# Reading the interface of a DUF4304 minibinder

The starting design is a 65-residue minibinder that sets its strands and loops against a loop-rich face of its target, a DUF4304 domain-containing protein from Alphaproteobacteria.

Target: MNAKEVAGVFTQLGWTPKRDIDRYAEKETGDRVVRILFTIKDLDDFQKFEGSHSIRTETFTAAVKEIEGGRGEYNDLLKVNFKNKVRFQEPEITRKHIEIACDKAIEWAMSVDIDQRYEELCSLDPATPGAAGVWHLAALALNQHTNKLLTYQKHFETGDRCGFVNFITKDYIDRAVILAEQNEAGL

Starting binder: MKIFEDAMGNMWVEVDEEELKKVAKALGIDPEIDDNSVGEGIPYRQNGKIYLQISSHVEKVEELQ

Structure prediction before any mutation:
């Protein structure tokens, strides 16, 4: 199957395929959306499929987007570990392979403890490499850690960036504080 | 060089400047550091260290070790 046919199989299995920069499929499952970001490559005599499954919630995705000033879409709460991605190298990728990818993604997604994940994100070191600082700020804002966000804000005012990556500006911190205050007000 | 997985499941390598050149050559990417961008294949500096997201190319980078 080619990538378009794979998307068609996802639709037949009750998923919503999408394409922007990447191809993925989503399915609402309980209190979370399960996503499979997928690639399919043609080799001489074989196809290689890789599915990277993740979960998102509307609340966390919206918080990240707000903190980033409206640029972030589909920010996952958690992705499967690299070693546990679904991988096939076969003469041809079939519907059965996509069924297995879907089943594994759902099983994994429903095993995730969202509250524990928020605790992990709230405990992240701001000096953690990359975009993790944004997820940390979003988790703090959604879990009533307003005082910690205010502490970061005070540090930024004095030129102490707390180890956050350079693209996380004071505007990110300010928006996280506003979001936290809105959340405490009971929305 | 040190390959690691972040809290969101993205794969990274921590490199020095010479390791960055070697990895960039192997992956066919620009080794120019950009501290203000986020993306796979864009090296950036944080707290004195250089990081590169390599999620699509982990096997190739592992071969350089």
């Amino acid at each position: 199957m080619n990538a378009k046919e794979v998307a068609g199989v996802f639709t037949q299995l009750g998923w919503t395929p999408k394409r922007d920069i990447d191809r993925y499929a989503e399915k609402e499952t309980g209190d979370r959306v399960v996503r499979i970001l997928f690639t399919i490559k043609d080799l001489d005599d074989f196809q290689k499929f890789e599915g990277s499954h993740s979960i998102r919630t509307e609340t966390f995705t919206a918080a990240v987007k707000e903190i980033e000033g409206g640029r972030g879409e589909y920010n996952d709460l958690l992705k499967v570990n690299f070693k546990n991605k679904v991988r096939f190298q076969e003469p041809e990728i079939t519907r059965k392979h996509i069924e297995i990818a879907c089943d594994k993604a759902i099983e994994w997604a429903m095993s995730v403890d969202i509250d524990q994940r928020y605790e992990e994100l709230c405990s992240l070191d701001p000096a953690t490499p990359g975009a993790a600082g944004v997820w940390h700020l979003a988790a703090l804002a959604l879990n009533q850690h307003t005082n910690k966000l205010l502490t970061y804000q005070k540090h930024f005012e004095t030129g102490d960036r707390c180890g956050f990556v350079n693209f996380i500006t004071k505007d990110y911190i300010d928006r996280a504080v506003i979001l936290a205050e809105q959340n405490e007000a009971g929305l | 060089m040190k390959i690691f997985e972040d809290a969101m499941g993205n794969m990274w390598v921590e490199v020095d400047e010479e390791e960055l050149k070697k990895v960039a050559k192997a992956l066919g990417i620009d080794p120019e550091i950009d501290d203000n961008s986020v993306g796979e294949g864009i090296p950036y500096r944080q707290n004195g260290k250089i990081y590169l997201q390599i999620s699509s190319h982990v096997e190739k980078v592992e071969e350089l070790q």

On one side of the site, binder Glu5 and Met11 meet target Phe82, while binder Asp6 and Met8 rest on target Trp135. On the other, binder Phe4 and Tyr51 lie against target Pro129, and binder Tyr44, Gln46 and Asn47 hydrogen-bond to the backbone of the target loops around Gly130 and Gly163.

All structures and changes in binding here are computed, and none has been checked by measurement. Every swap is in the binder, and each variant is compared with the baseline, the best design up to that point.

## Glu62→Lys

Q: Does Glu62→Lys make the binder–target association less stable?

A: No, predicted stability is about the same. Neither side chain keeps a steady contact with the target, which probably explains why this helix position tolerates a charge reversal. The baseline stays.

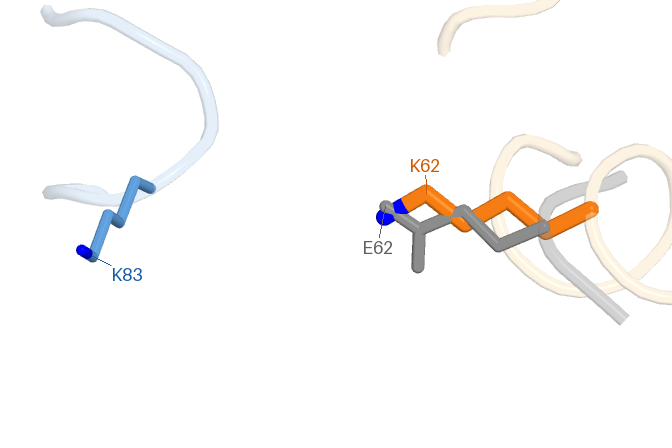
Glu62→Lys near target Lys83, with the old side chain gray, the new one orange and the target blue. Dashes in these pictures mark polar contacts in a single prediction; the text counts only contacts that most of the models share.

## Glu5→Ile, Met11→Trp, Glu62→Gln

Q: Are these swaps deleterious to binding of the target?

A: Yes, they are predicted to be deleterious, and are dropped. In the baseline, Glu5 lies against target Asn81 and hydrogen-bonds to the Phe82 backbone, Met11 touches Phe82, and Glu62 is free. The variant cannot be placed reliably. Isoleucine lacks a polar side chain and tryptophan adds bulk, so either could be responsible.

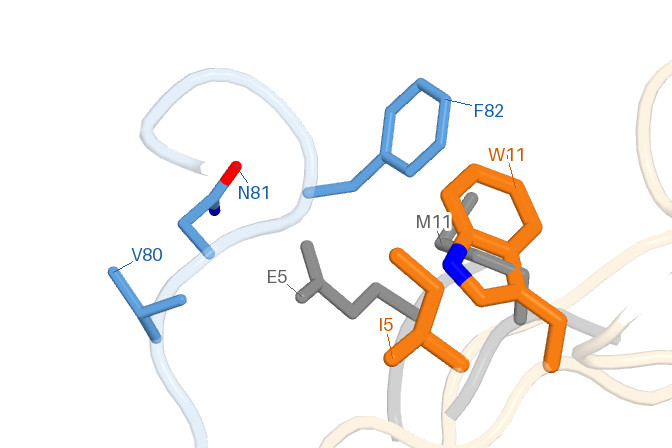
Glu5→Ile and Met11→Trp with target Val80, Asn81 and Phe82.

## Asp35→His

Q: Is the Asp35→His variant a weaker or stronger partner for the target?

A: Weaker, the prediction suggests, so Asp35 stays. This loop residue only grazes target Asn166, yet with histidine the binder's position becomes uncertain. So light a contact does not explain the loss.

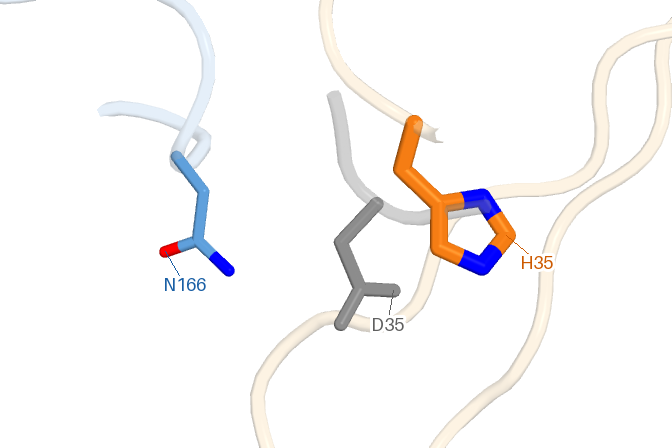
Asp35→His beside target Asn166.

## Phe4→His, Glu5→Lys, Glu62→Asn

Q: Do these swaps make the association less stable?

A: Yes, the modelled association becomes much less stable, with no dependable pose, and the baseline stands. Histidine puts a more polar ring where Phe4 covers target Pro129, and lysine cannot accept a hydrogen bond as Glu5 can at the Phe82 backbone. Both are likelier causes than the non-contacting position 62.

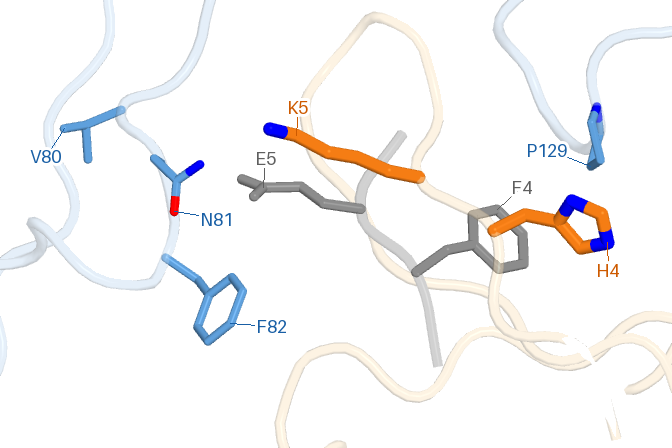
Phe4→His and Glu5→Lys with target Asn81, Phe82 and Pro129.

## Arg45→Ser

Q: Is Arg45→Ser deleterious to binding?

A: No, it is computed to be about neutral, and the baseline is unchanged. Arg45, in the third strand, has no lasting target contact, and serine just brushes target Asn166. Binder Gln46 loses its bonds to target Thr128 and Gly130, and binder Asn47 its bond to Gly163, without evident cost.

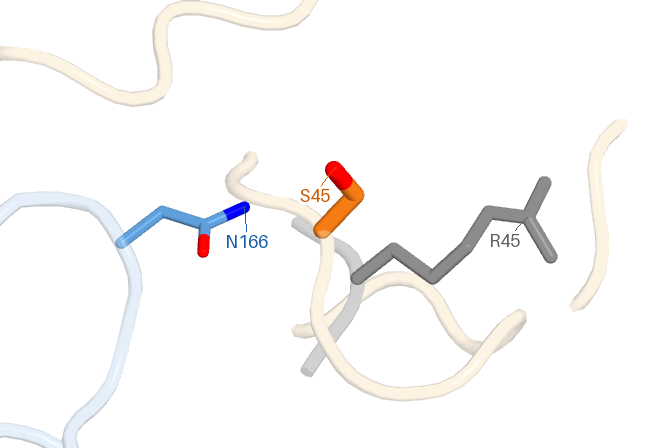
Arg45→Ser beside target Asn166.

## Tyr44→Arg

Q: Is the Tyr44→Arg variant a weaker or stronger partner?

A: Much weaker, by prediction, so Tyr44 stays. Tyrosine both hydrogen-bonds to the backbone of target Gly130 and presses against Val165. With arginine, no convincing complex emerges. A flexible, charged chain probably cannot replace a flat ring that covers a nonpolar surface while holding a hydroxyl in position.

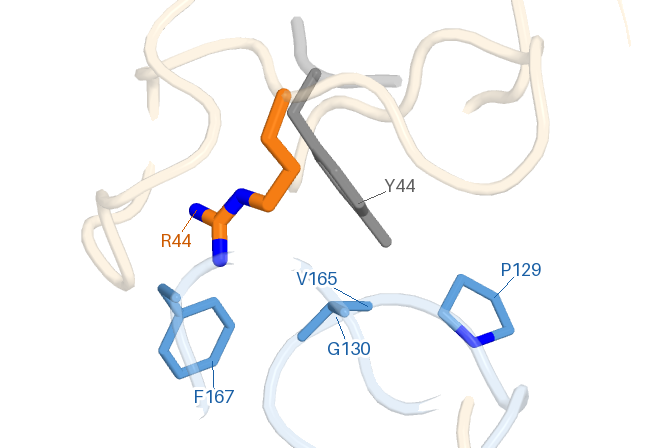
Tyr44→Arg with target Pro129, Gly130, Val165 and Phe167.

## Asp6→Glu, Ala7→Glu, Gly9→Arg

Q: Does this trio make the association less stable?

A: Yes, far less stable in the model, and it is discarded. In the baseline, Asp6 rests on target Trp135, the Ala7 backbone bonds to Arg117, and Gly9 skims Val80. The variant's placement is unresolved. Longer, charged side chains may crowd this turn, though no single swap can be blamed.

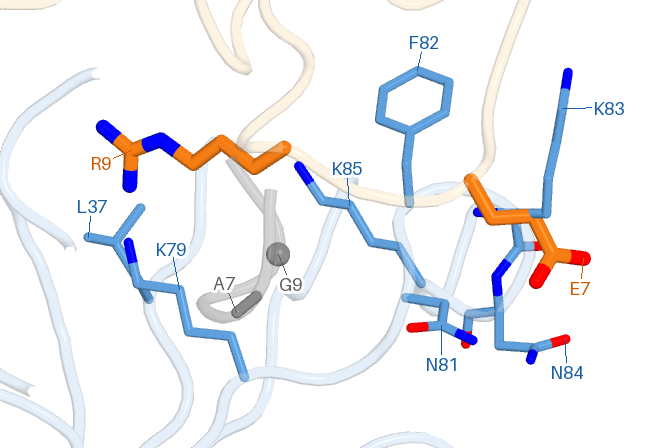
Ala7→Glu and Gly9→Arg laid onto the earlier pose, with target residues including Lys79, Asn81 and Phe82.

## Asp6→Phe, Met11→Phe, Gln46→Met

Q: Is this combination deleterious to binding?

A: Yes, it is predicted to be strongly deleterious and is not kept. Gln46 bonds to the backbone of target Ala127, Thr128, Gly130 and Gly163, which methionine, lacking an amide, could hardly do. The new rings may also fit poorly where Asp6 meets target Trp135 and Met11 meets Phe82. With no trustworthy pose, the causes remain entangled.

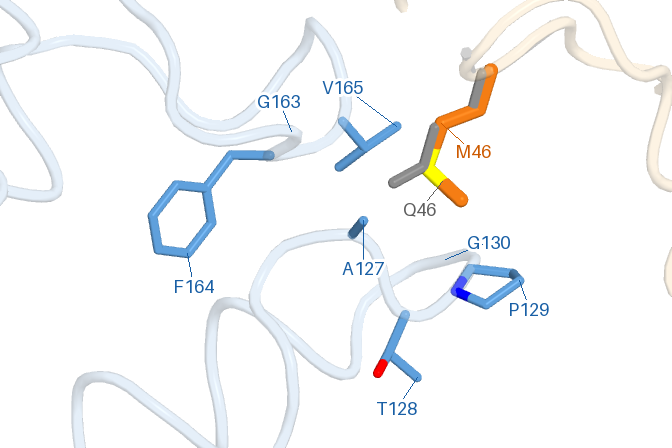
Gln46→Met laid onto the earlier pose, with target Ala127 to Gly130 and Gly163 to Val165.

## Asp35→Leu, Tyr51→Phe, Glu62→Leu

Q: Is this variant a weaker or stronger partner?

A: Far weaker, it appears from the modelling, so the baseline holds. Asp35 grazes target Asn166, Tyr51 lies on Pro129, and Glu62 is free. Each swap removes a polar group, and the binding arrangement becomes unclear. The earlier histidine result makes position 35 a suspect, without settling the matter.

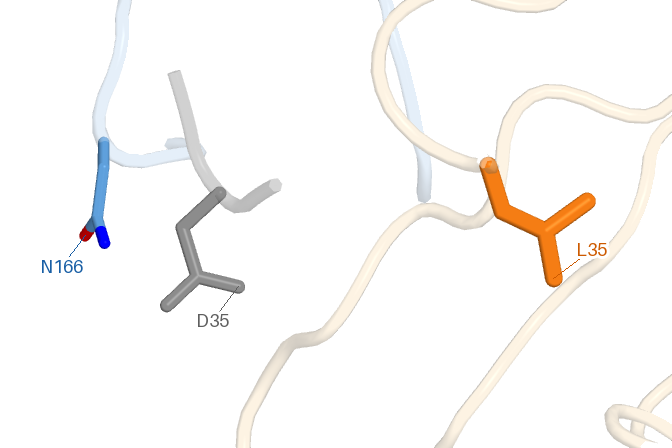
Asp35→Leu laid onto the earlier pose, beside target Asn166.

## Phe4→Met, Asn47→Phe, Tyr51→Asn

Q: Do these swaps make the association less stable?

A: Yes, predicted stability falls sharply, and they are rejected. The variant has no well-defined position on the target. It gives up the rings of Phe4 and Tyr51 on target Pro129, along with the Asn47 amide at Gly163. Proline pairs well with aromatic faces, so losing both may contribute.

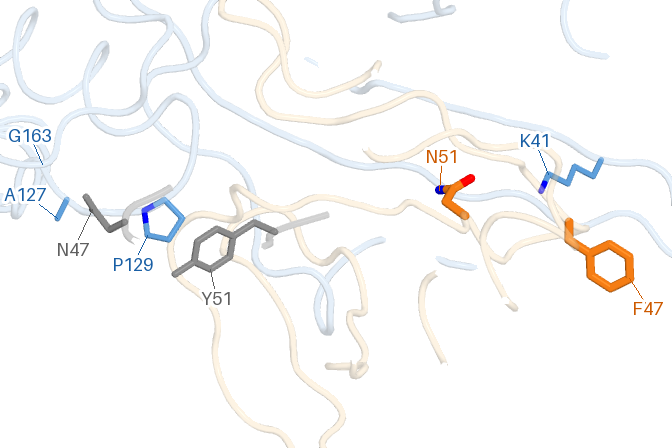
Asn47→Phe and Tyr51→Asn laid onto the earlier pose, with target Ala127, Pro129 and Gly163.

## Phe4→Val, Met8→Tyr, Asp35→Phe

Q: Is this set deleterious to binding?

A: Yes, severely so in the prediction, and the baseline remains. Valine may be too short to reach target Pro129, and tyrosine too rigid where Met8 nestles among target Asp76, Leu77, Leu78 and Trp135. The aspartate near target Asn166 also goes. An uncertain pose leaves these explanations open.

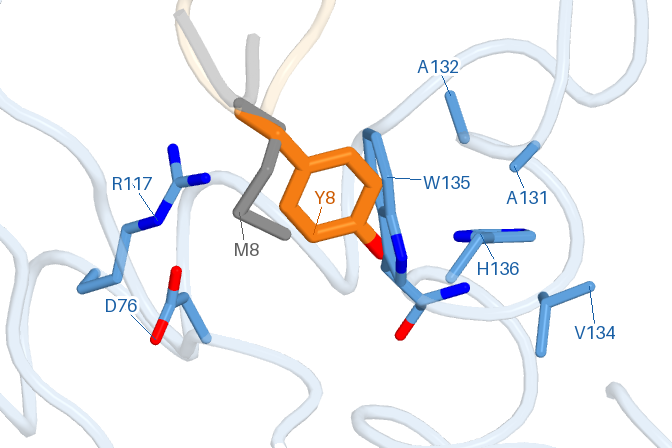
Met8→Tyr laid onto the earlier pose, with target residues including Asp76, Arg117 and Trp135.

## Glu5→Met, Met8→Asp, Tyr44→Leu

Q: Is this variant a weaker or stronger partner?

A: Weaker, as computed, and it is set aside without a reliable pose. Methionine and leucine lack the groups with which Glu5 and Tyr44 bond to target Phe82 and Gly130. Aspartate also brings charge to the largely nonpolar patch around target Trp135. Any of these could matter.

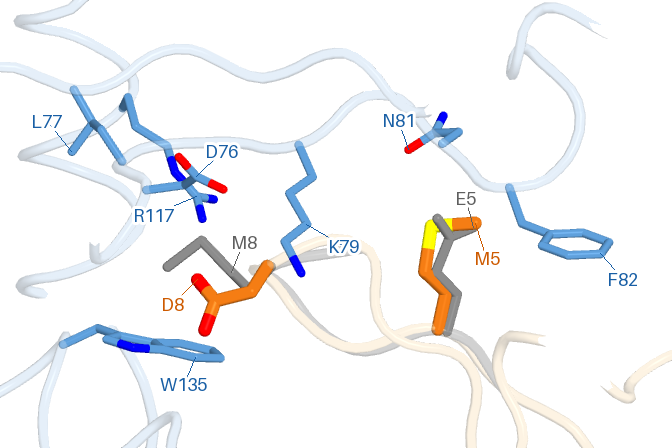
Glu5→Met and Met8→Asp laid onto the earlier pose, with target residues including Asp76, Phe82 and Trp135.

## Gly9→Ser

Q: Does Gly9→Ser make the association less stable?

A: No, the predicted association becomes much more stable, and this variant is the new baseline. Glycine, at the start of the second strand, only skims target Val80. Serine sits against target Lys79 and hydrogen-bonds to its backbone, while binder Met8 also gains contact with Lys79. A small hydroxyl side chain seems to reach the target's main chain without crowding it.

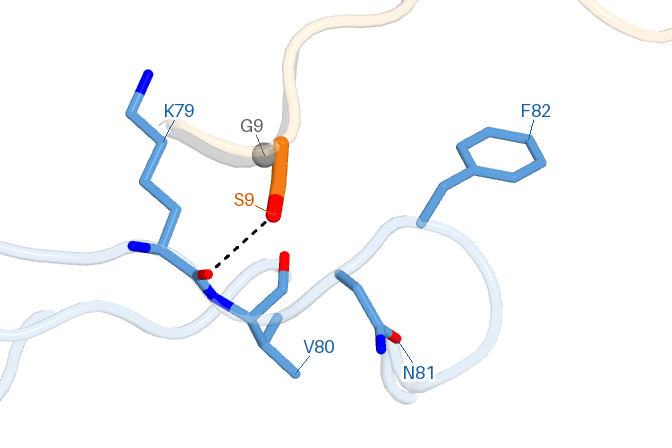
Gly9→Ser with target Lys79, Val80, Asn81 and Phe82.

## Asn10→Ala, Asp16→Thr, Gly39→Lys

Q: Are these swaps deleterious to binding?

A: No, they are predicted to be advantageous, and all enter the baseline. Asn10 lightly touches target Lys79 and Trp135, but alanine has no steady contact, nor do loop positions 16 and 39 before or after. Binder Ala7 now rests on target Trp135. The benefit may be indirect and cannot be assigned to one swap.

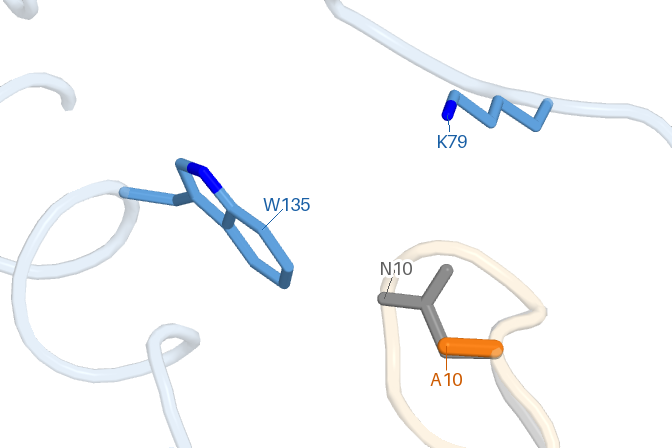
Asn10→Ala with target Lys79 and Trp135.

## Arg45→Glu

Q: Is the Arg45→Glu variant a weaker or stronger partner?

A: Weaker, according to the model, so Arg45 stays. Arginine has no steady contact and glutamate merely brushes target Asn166, which explains little. Since serine is tolerated on the earlier baseline, the added negative charge may matter more than the missing arginine.

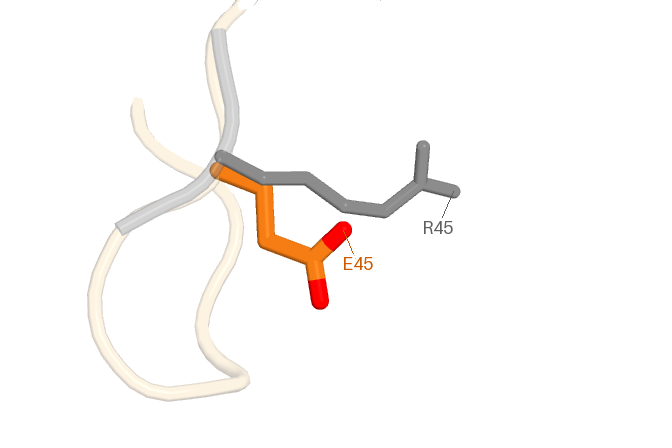
Arg45→Glu, with no target residue close enough to be drawn.

## Ala10→Asn, Trp12→Gln, Gln53→Met

Q: Do these swaps make the association less stable?

A: No, the computed association becomes more stable, and this variant takes over as baseline. None of the outgoing residues holds a steady contact in the preceding model. The restored Asn10 grazes target Lys79, Gln12 grazes Gly130, and Met53 stays clear. Binder Tyr44 gains packing on Gly130, while Ala7 leaves Trp135 and Ser9 loses a bond to the Val80 backbone. These mixed shifts give no clear cause.

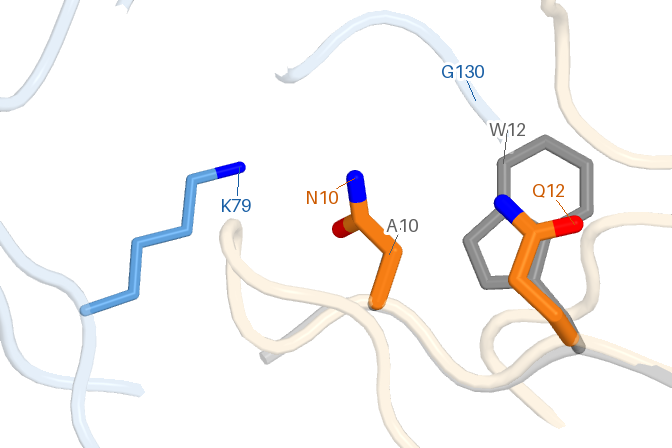
Ala10→Asn and Trp12→Gln with target Lys79 and Gly130.

## Met8→Pro

Q: Is Met8→Pro deleterious to binding?

A: Yes, it is predicted to be highly deleterious, and Met8 stays. Proline keeps the contact with target Trp135 and adds Lys79, while binder Gln12 reaches Pro129. However, binder Glu5 trades its packing on Asn81 and its Phe82 backbone bond for a bond to Asn81, and Ala7 leaves target Leu124. Proline's constrained backbone may distort the turn and displace its neighbours.

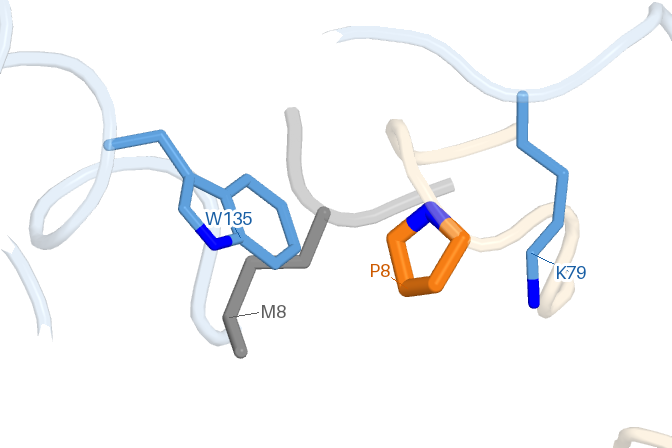
Met8→Pro with target Lys79 and Trp135, the old binder laid onto the new pose.

## Met11→Trp, Gln46→Asn, Asn47→Tyr

Q: Is this variant a weaker or stronger partner?

A: Much weaker, the model suggests, and the baseline is retained. Trp11 still touches target Phe82, and Tyr47 keeps the Gly163 contacts while adding Ala127. Asn46, however, holds only the Ala127 bond, losing those to Thr128, Gly130 and Gly163 and the packing on Pro129 and Val165. Binder Glu5 also shifts its bond from Phe82 to Asn81, and Tyr44 no longer packs against Gly130. The shorter amide at 46 is a plausible cause, but is not tested alone.

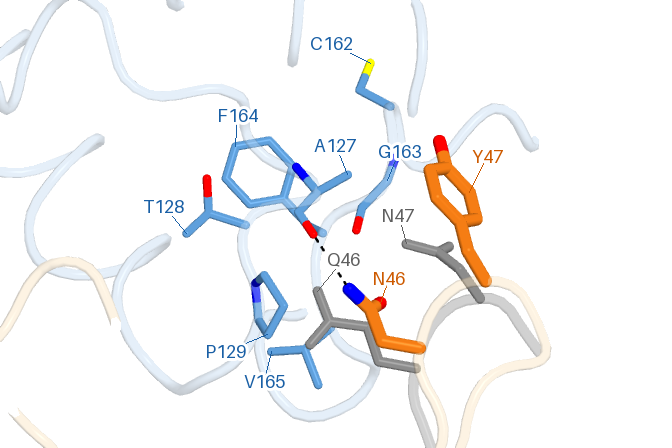
Gln46→Asn and Asn47→Tyr with target Ala127 to Pro129 and Cys162 to Val165.

## The resulting design and what the target favors

The best design overall carries Gly9→Ser, Trp12→Gln, Asp16→Thr, Gly39→Lys and Gln53→Met. It is predicted to bind far better than the start, with a confidently modelled interface.

Final binder: MKIFEDAMSNMQVEVTEEELKKVAKALGIDPEIDDNSVKEGIPYRQNGKIYLMISSHVEKVEELQ

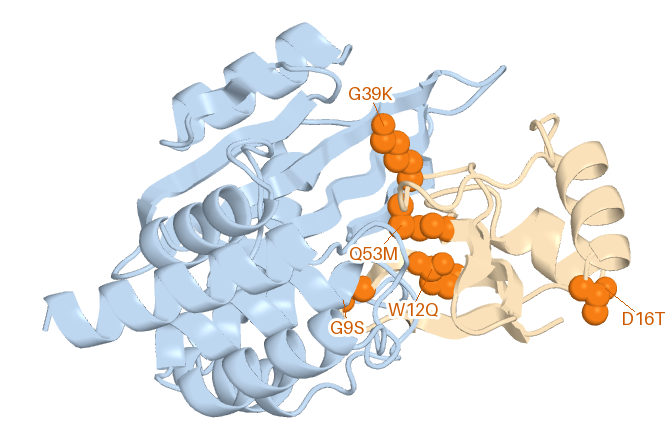
The final complex, with the target pale blue, the binder pale orange and side chains that differ from the start as orange spheres.

The predictions favor a binder that hydrogen-bonds to the target's exposed backbone with side chains of suitable reach. The clearest cases are a small hydroxyl at binder position 9, facing target Lys79, and tyrosine at 44, bridging Gly130 and Val165. Evidence from combined swaps also supports glutamine at 46, between the target loops, and glutamate at 5, beside Phe82. Binder Asn47 adds a bond to Gly163.

Around these bonds, the models favor retaining the rings of binder Phe4 and Tyr51 on target Pro129, and flexible, nonpolar methionines at 8 and 11 on Trp135 and Phe82. Binder Val38 and Val58 add packing on target Phe167 and Phe82, though neither is varied. Aspartate appears worth keeping at 35, while 62 tolerates lysine.

The predictions disfavor proline at 8, histidine at 35, arginine at 44 and glutamate at 45. Less certainly, they argue against long, charged side chains in the turn from 6 to 9, and against shortening Gln46 or removing its amide.